A tyrosine on a helix, with a tryptophan in the loop just beyond it, was the landmark of this site on a bacterial ASCH domain-containing protein. The binder was a 120-residue nanobody. Nothing here was measured: the structures and the outcomes were all computed.

Target sequence: MKKQVLYLTVSRYWFDLIAQGIKKSDFRDMSVYWYRKLWNDIGDPRHYDEVVIRNGYSAISPTIRLEYEGVKLTHAQTMVNYPDGTILIPGSSYRIGLGNILEIKNWHGPLIHPKKKRPVFLKDIVRK

Starting nanobody: QVQLQESGGGLVQPGGSLRLSCAASGSLSNVFEMGWYRQTPGNQRELVATILSGNSIVYADSLKGRFTISRENAENTVYLQMNSLKPEDTAIYYCKYALSDPYGDILSYWGQGTQVTVSS

Predicted structure:
């Protein structure tokens, strides 16, 4: 049987957290594009066996292959805690579940990210 | 805990129009999708049109232009305006509402269906 794979591209910051097992969800807007990726034509969530996370689009770009753990919804603005701070996720977002890591390619460990290359955390908003 | 009331189906001549409506009542917090699907005998149900919580609209590619989905914000009612109807549009049309629970799990509700028949 051919496996069904969902491909996701993320920034290097998020890639490093997923590769370390710290980040277990990927959040996407509730758009036509993501609706069609996550929902089939009969109105049910699409079946995927695996997720492949990419940081870049070349054959040598880092990738992580994981078990797919389905889609959930954020019904209201949600706070998600990461080591460098709390991220605000808008309500009405898709939450894609990231399961066990099956394989990592072309990853040589996490980078130290300068503040300007990190996501905007709640503390960064409030201080300003 | 959600009740769906469909209306507007029936018999119509080719080239005619119908407007379907679906009113939802009950525990309607966190509605993320309101839409229409249809099914013909011997085939799988297929998307017709749906409205997402951000007001993005998804149409089946083959039906774009003839059918228009809309909603009444205050009453949790979704409409499907069907114009220039063809015999191929004959089907049972199902209303779907999808909600999330507090844990983010998806709760889908389907209407009983309303028959649309396009026949000369």

Numbering runs sequentially along each chain, not by an antibody scheme. In the starting model that tyrosine, target Y35, was surrounded by the nanobody's CDR1, CDR2 and framework. The framework also met the target's D41–G43 loop, while CDR3 ran beside the target's V71–L73 strand.

## Mutant 1: E33A and I106P

All told, the E33A/I106P mutant was predicted to bind more strongly than the start, and it became the current lead. In CDR1, E33 had hydrogen-bonded to target Y35, which alanine only grazed. In CDR3, proline kept isoleucine's contacts with target W39 and L73 but dropped V71. Removing a partly buried charge or stiffening CDR3 may have helped, but neither mutation was tested alone.

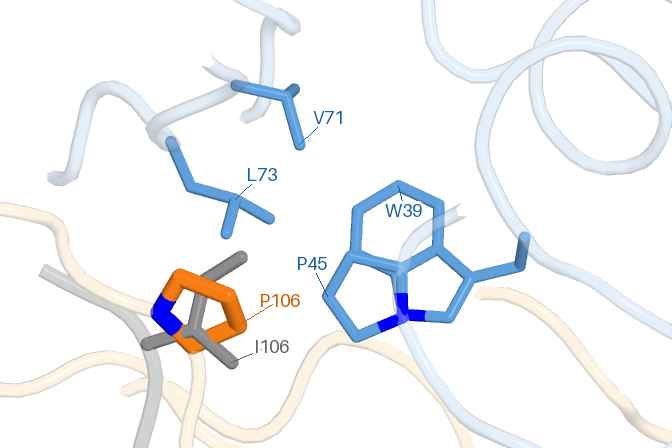
I106P beside target W39, P45, V71 and L73, with the old side chain gray, the new one orange and target residues blue. Only one of the repeated predictions is pictured each time, with dashes for its possible hydrogen bonds; a bond that most other predictions lack is treated as absent in the text.

## Mutant 2: V58K

In the V58K mutant, predicted recognition of the target was poorer than in the current lead. This CDR2 valine had rested against target V32, Y35 and R36. Lysine lost Y35 and brought a positive charge near R36, whose hydrogen bond to the binder's Y59 backbone and salt bridge to binder D61 disappeared. Charge repulsion was the likely cause.

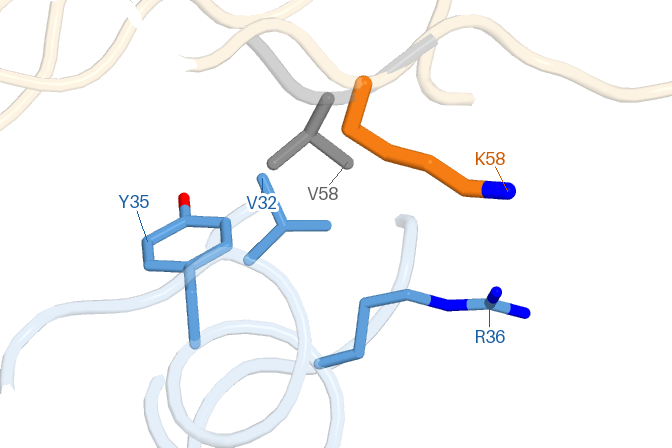
V58K with target V32, Y35 and R36.

## Mutant 3: G104D

Applied to this binder, G104D was predicted to be neutral. The backbone hydrogen bond from this CDR3 position to target L73 survived, and aspartate added contact with target K72 and L73. Some framework contacts with the target's D41–G43 loop were lost, perhaps offsetting the gain.

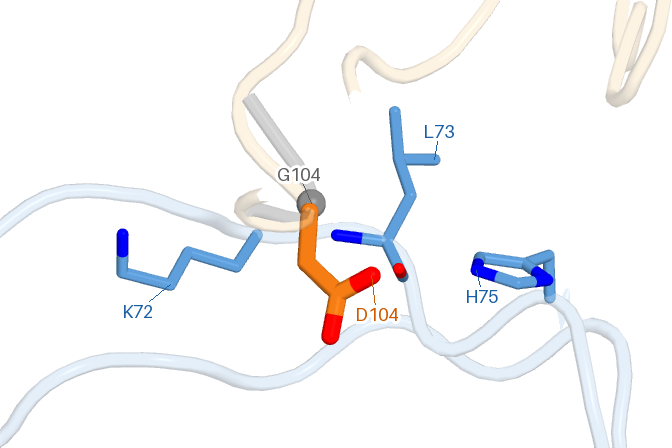
G104D near target K72, L73 and H75.

## Mutant 4: S100T

When S100T was introduced into the current lead, modelled binding weakened. The CDR3 serine had touched target L73 and hydrogen-bonded to target H75, whereas threonine kept only the L73 contact. Its extra methyl may have turned the hydroxyl away from the histidine.

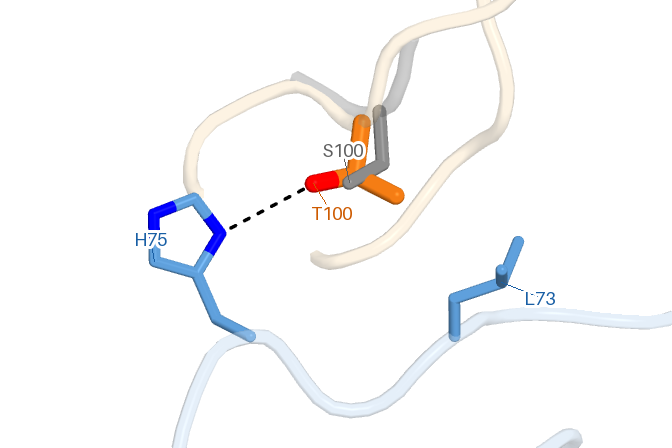
S100T beside target L73 and H75.

## Mutant 5: G54D and D105P

Bottom line on G54D with D105P: far poorer predicted binding. G54 in CDR2 had made no lasting target contact, while D105 in CDR3 had formed a salt bridge with target K72. The mutant could not be placed reliably on the target. Proline removed the charge and may have distorted the loop, but G54D could also have been responsible.

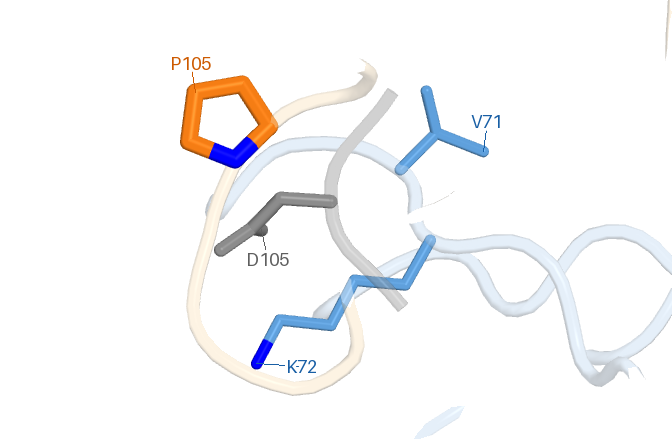
D105P with target V71 and K72.

## Mutant 6: Y59F

Overall, the Y59F mutant was expected to bind no differently from the current lead. This CDR2 residue hydrogen-bonded to target R36 through its backbone both before and after, which probably made the ring hydroxyl dispensable.

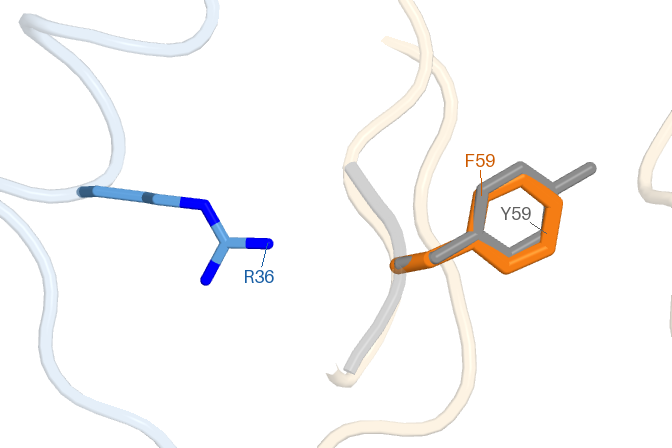
Y59F next to target R36.

## Mutant 7: A98Q

With A98Q, predicted recognition of the target improved, and this mutant became the current lead. The CDR3 alanine had made no consistent target contact. Glutamine lay against target Y35 and G43, hydrogen-bonding to the tyrosine and to the glycine backbone. Binder K96 also gained a hydrogen bond to the target's I42 backbone. Filling this space with a neutral polar group apparently outweighed losses that included the salt bridge from binder D61 to target R36.

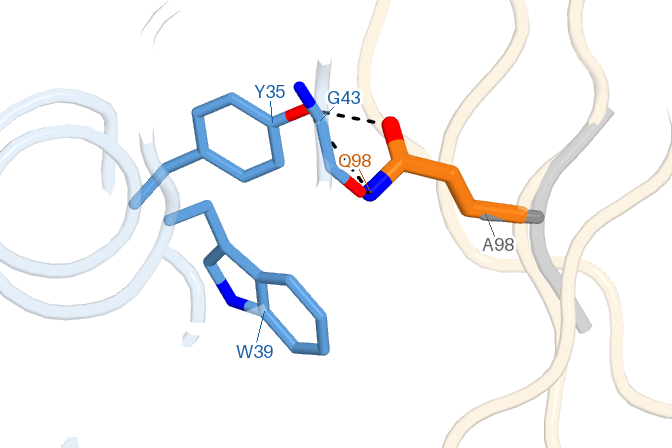
A98Q among target Y35, W39 and G43.

## Mutant 8: F32Y

On the new lead, F32Y was computed to be neutral for binding. The CDR1 phenylalanine had nestled among target M30, Y35, W39, L73 and Y94. Tyrosine gave up Y35 and Y94 but hydrogen-bonded to W39, seemingly an even trade.

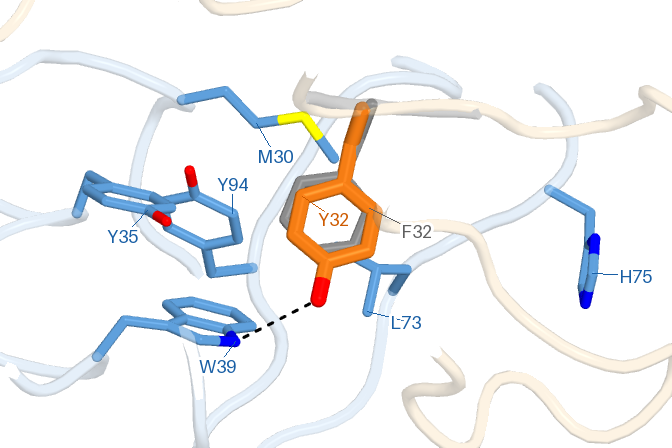
F32Y among target M30, Y35, W39, L73, H75 and Y94.

## Mutant 9: I57A and Y103W

When I57A and Y103W went in together, predicted binding was essentially unchanged. Position 57 in CDR2 only brushed target V32, and position 103 in CDR3 only brushed target K72, before and after. Both were probably too peripheral for size to matter.

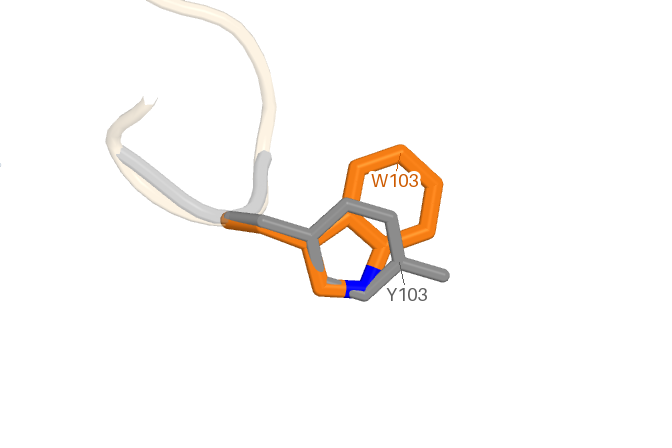
Y103W, with no target residue close enough to be drawn.

## Mutant 10: L52D

The verdict on L52D: much poorer predicted binding. This CDR2 leucine had covered target V32 and Y35. Aspartate made no stable target contact, and the nanobody adopted a different pose. Burying a carboxylate against that hydrophobic surface was presumably too costly.

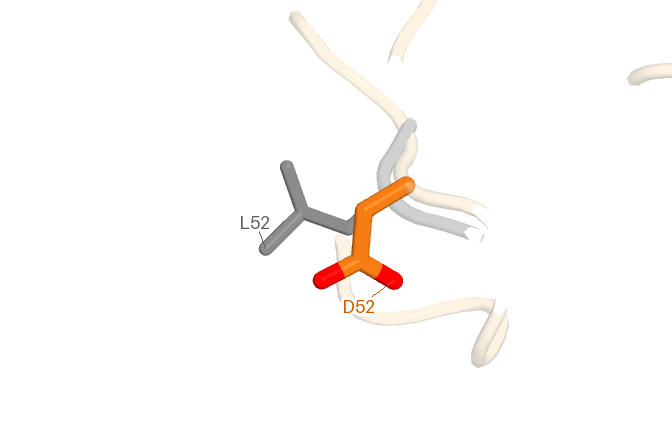
L52D, with the old binder laid onto the new pose and no target residue near enough to draw.

## Mutant 11: F32E and D105N

All told, the F32E/D105N mutant was predicted to bind about as well as the current lead. Glutamate lost the ring's contacts with target Y35, W39 and Y94, kept M30 and L73, and hydrogen-bonded to target H75 and S92. Those polar partners may have compensated. Asparagine replaced the salt bridge to target K72 with a hydrogen bond.

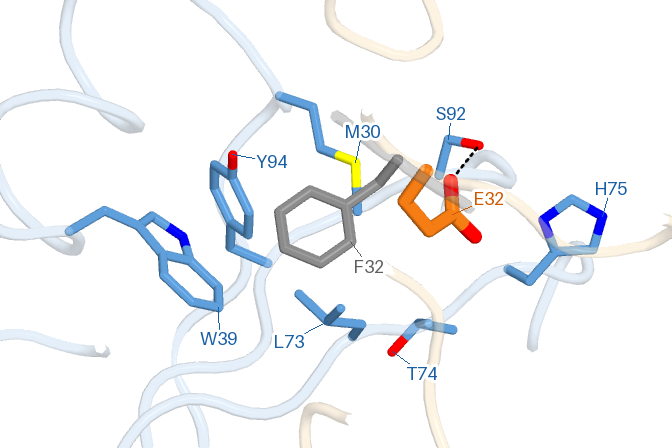
F32E with target M30, W39, L73, H75, S92 and Y94.

## Mutant 12: N30S

In the N30S mutant, computed recognition matched that of the current lead. The CDR1 asparagine had leaned on target H75, which serine hardly reached, suggesting that this contact contributed little.

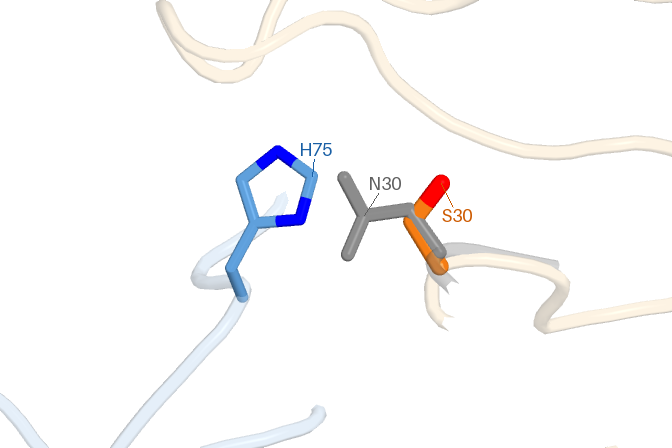
N30S beside target H75.

## Mutant 13: P106F

Applied to the current lead, P106F was predicted to be detrimental to binding. Proline had fitted against target W39, P45 and L73. Phenylalanine kept only W39, and binder F32 lost touch with target Y35. Since isoleucine had also reached W39 and L73 from here, the aromatic ring was probably too bulky for the space.

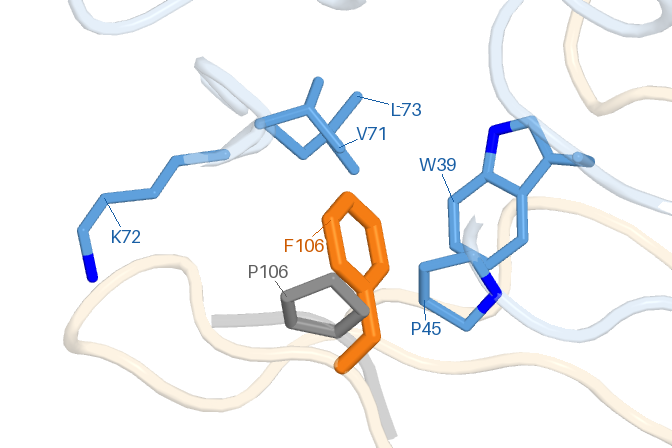
P106F with target W39, P45, V71, K72 and L73.

## Mutant 14: Y103S

Introducing Y103S left modelled binding about where it was. Tyrosine had only skimmed target K72, while serine made a backbone hydrogen bond to it. Elsewhere, binder Y37 gained a hydrogen bond to target Y35 as binder F32 slipped off target Y35 and W39, so the changes may have cancelled.

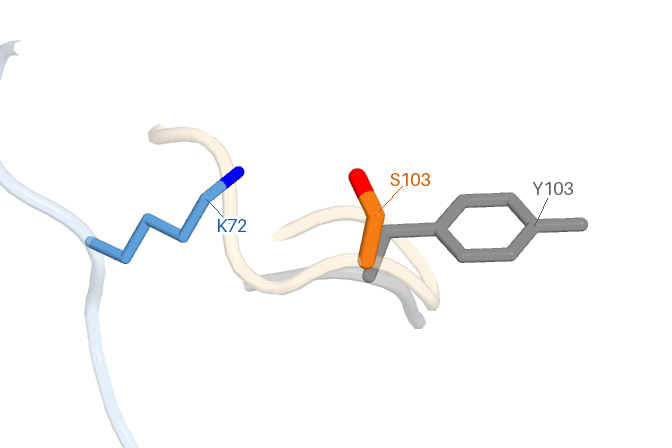
Y103S near target K72.

## Mutant 15: V58T and Y59F

Bottom line on V58T with Y59F: predicted binding unaffected. Threonine kept valine's contact with target V32 and hydrogen-bonded to target R36, while position 59 lost its backbone bond to that arginine. One polar link may have stood in for the other.

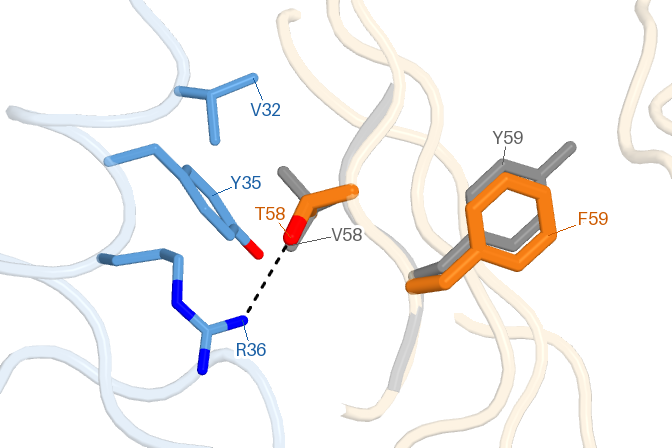
V58T and Y59F with target V32, Y35 and R36.

## Mutant 16: G104R

On balance, the G104R mutant was predicted to bind more weakly than the current lead. Glycine's backbone hydrogen bond to target L73 was gone, and arginine made only glancing contact with target K72. Binder P102 picked up contacts with target H75 and R95. Because aspartate had been tolerated here, arginine's length or its positive charge near K72 was a likelier problem than the loss of glycine.

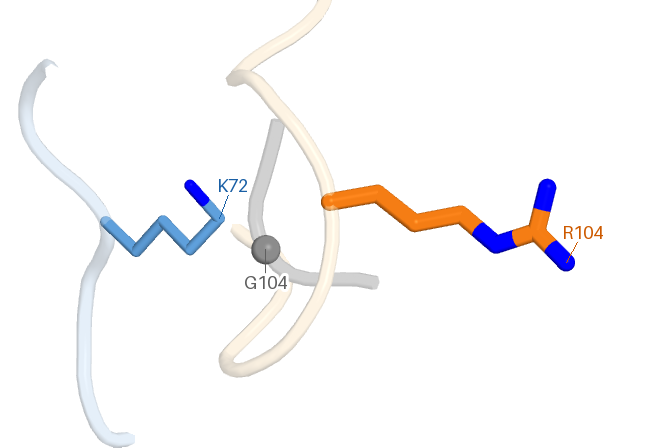
G104R near target K72, with the old binder laid onto the new pose.

## Mutant 17: F32W and L52I

With F32W and L52I, predicted recognition was on a par with the current lead. Tryptophan met the same target residues as phenylalanine, and isoleucine stayed on target Y35 while exchanging V32 for M30. Both positions remained hydrophobic, which plausibly explained the tolerance.

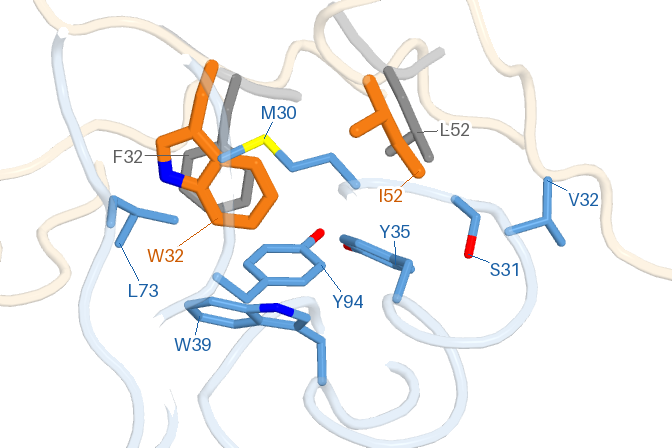
F32W and L52I among target M30, V32, Y35, W39, L73 and Y94.

## Mutant 18: S56A and V58T

Applied together, S56A and V58T were predicted to be neutral. Position 56 in CDR2 stayed at the fringe of target V32. Threonine again kept the V32 contact and turned valine's contact with target R36 into a hydrogen bond, without evident benefit.

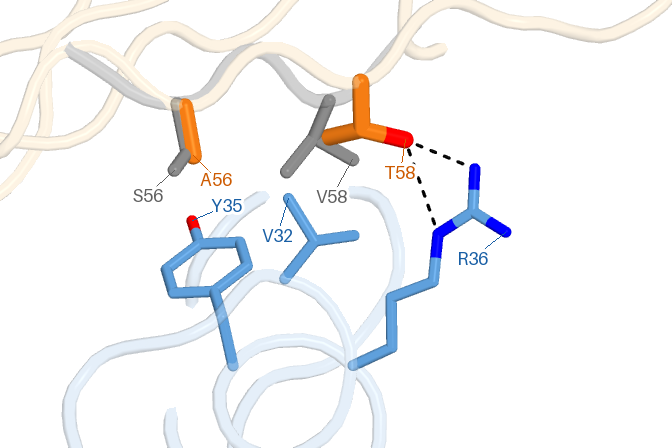
V58T and S56A with target V32, Y35 and R36.

## The final design and what the target wanted

The best design was mutant 7, which carried E33A, I106P and A98Q. It was predicted to bind far better than the start, and its interface was modelled with confidence.

Final nanobody: QVQLQESGGGLVQPGGSLRLSCAASGSLSNVFAMGWYRQTPGNQRELVATILSGNSIVYADSLKGRFTISRENAENTVYLQMNSLKPEDTAIYYCKYQLSDPYGDPLSYWGQGTQVTVSS

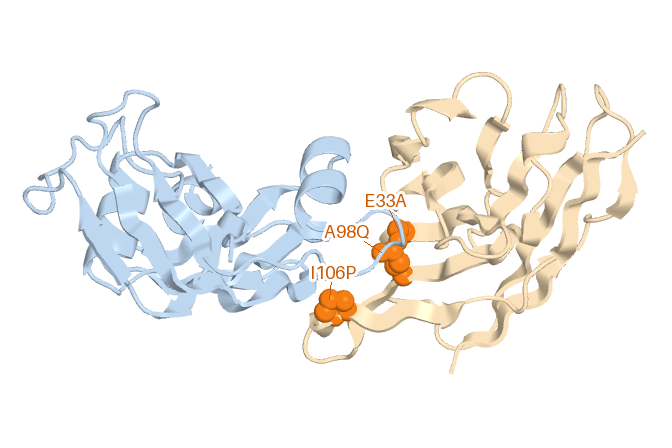
The whole final complex, with the target pale blue, the binder pale orange and the side chains that differ from the start as orange spheres.

Around target Y35, the predictions favored a hydrogen-bonding glutamine at binder position 98 and an aliphatic side chain at 52. They also favored alanine at 33 together with proline at 106, the latter tucked against target W39, P45 and L73. Binder position 32 made broad contact yet was permissive, accepting other aromatics and, alongside D105N, even glutamate.

Along the target's strand, the favored arrangement was serine at binder 100, glycine or aspartate at 104 to keep the backbone bond to target L73, and a polar partner for target K72 at 105. Binder L47 and K96 held the target's D41–D44 loop, though neither was varied. Valine or threonine suited binder 58, while the changes tried at 30, 56, 57, 59 and 103 made little difference.

The predictions argued against a negative charge at binder 52, long positive side chains at 58 and 104 (near target R36 and K72), threonine at 100, a bulky ring at 106, and the combination of G54D with D105P.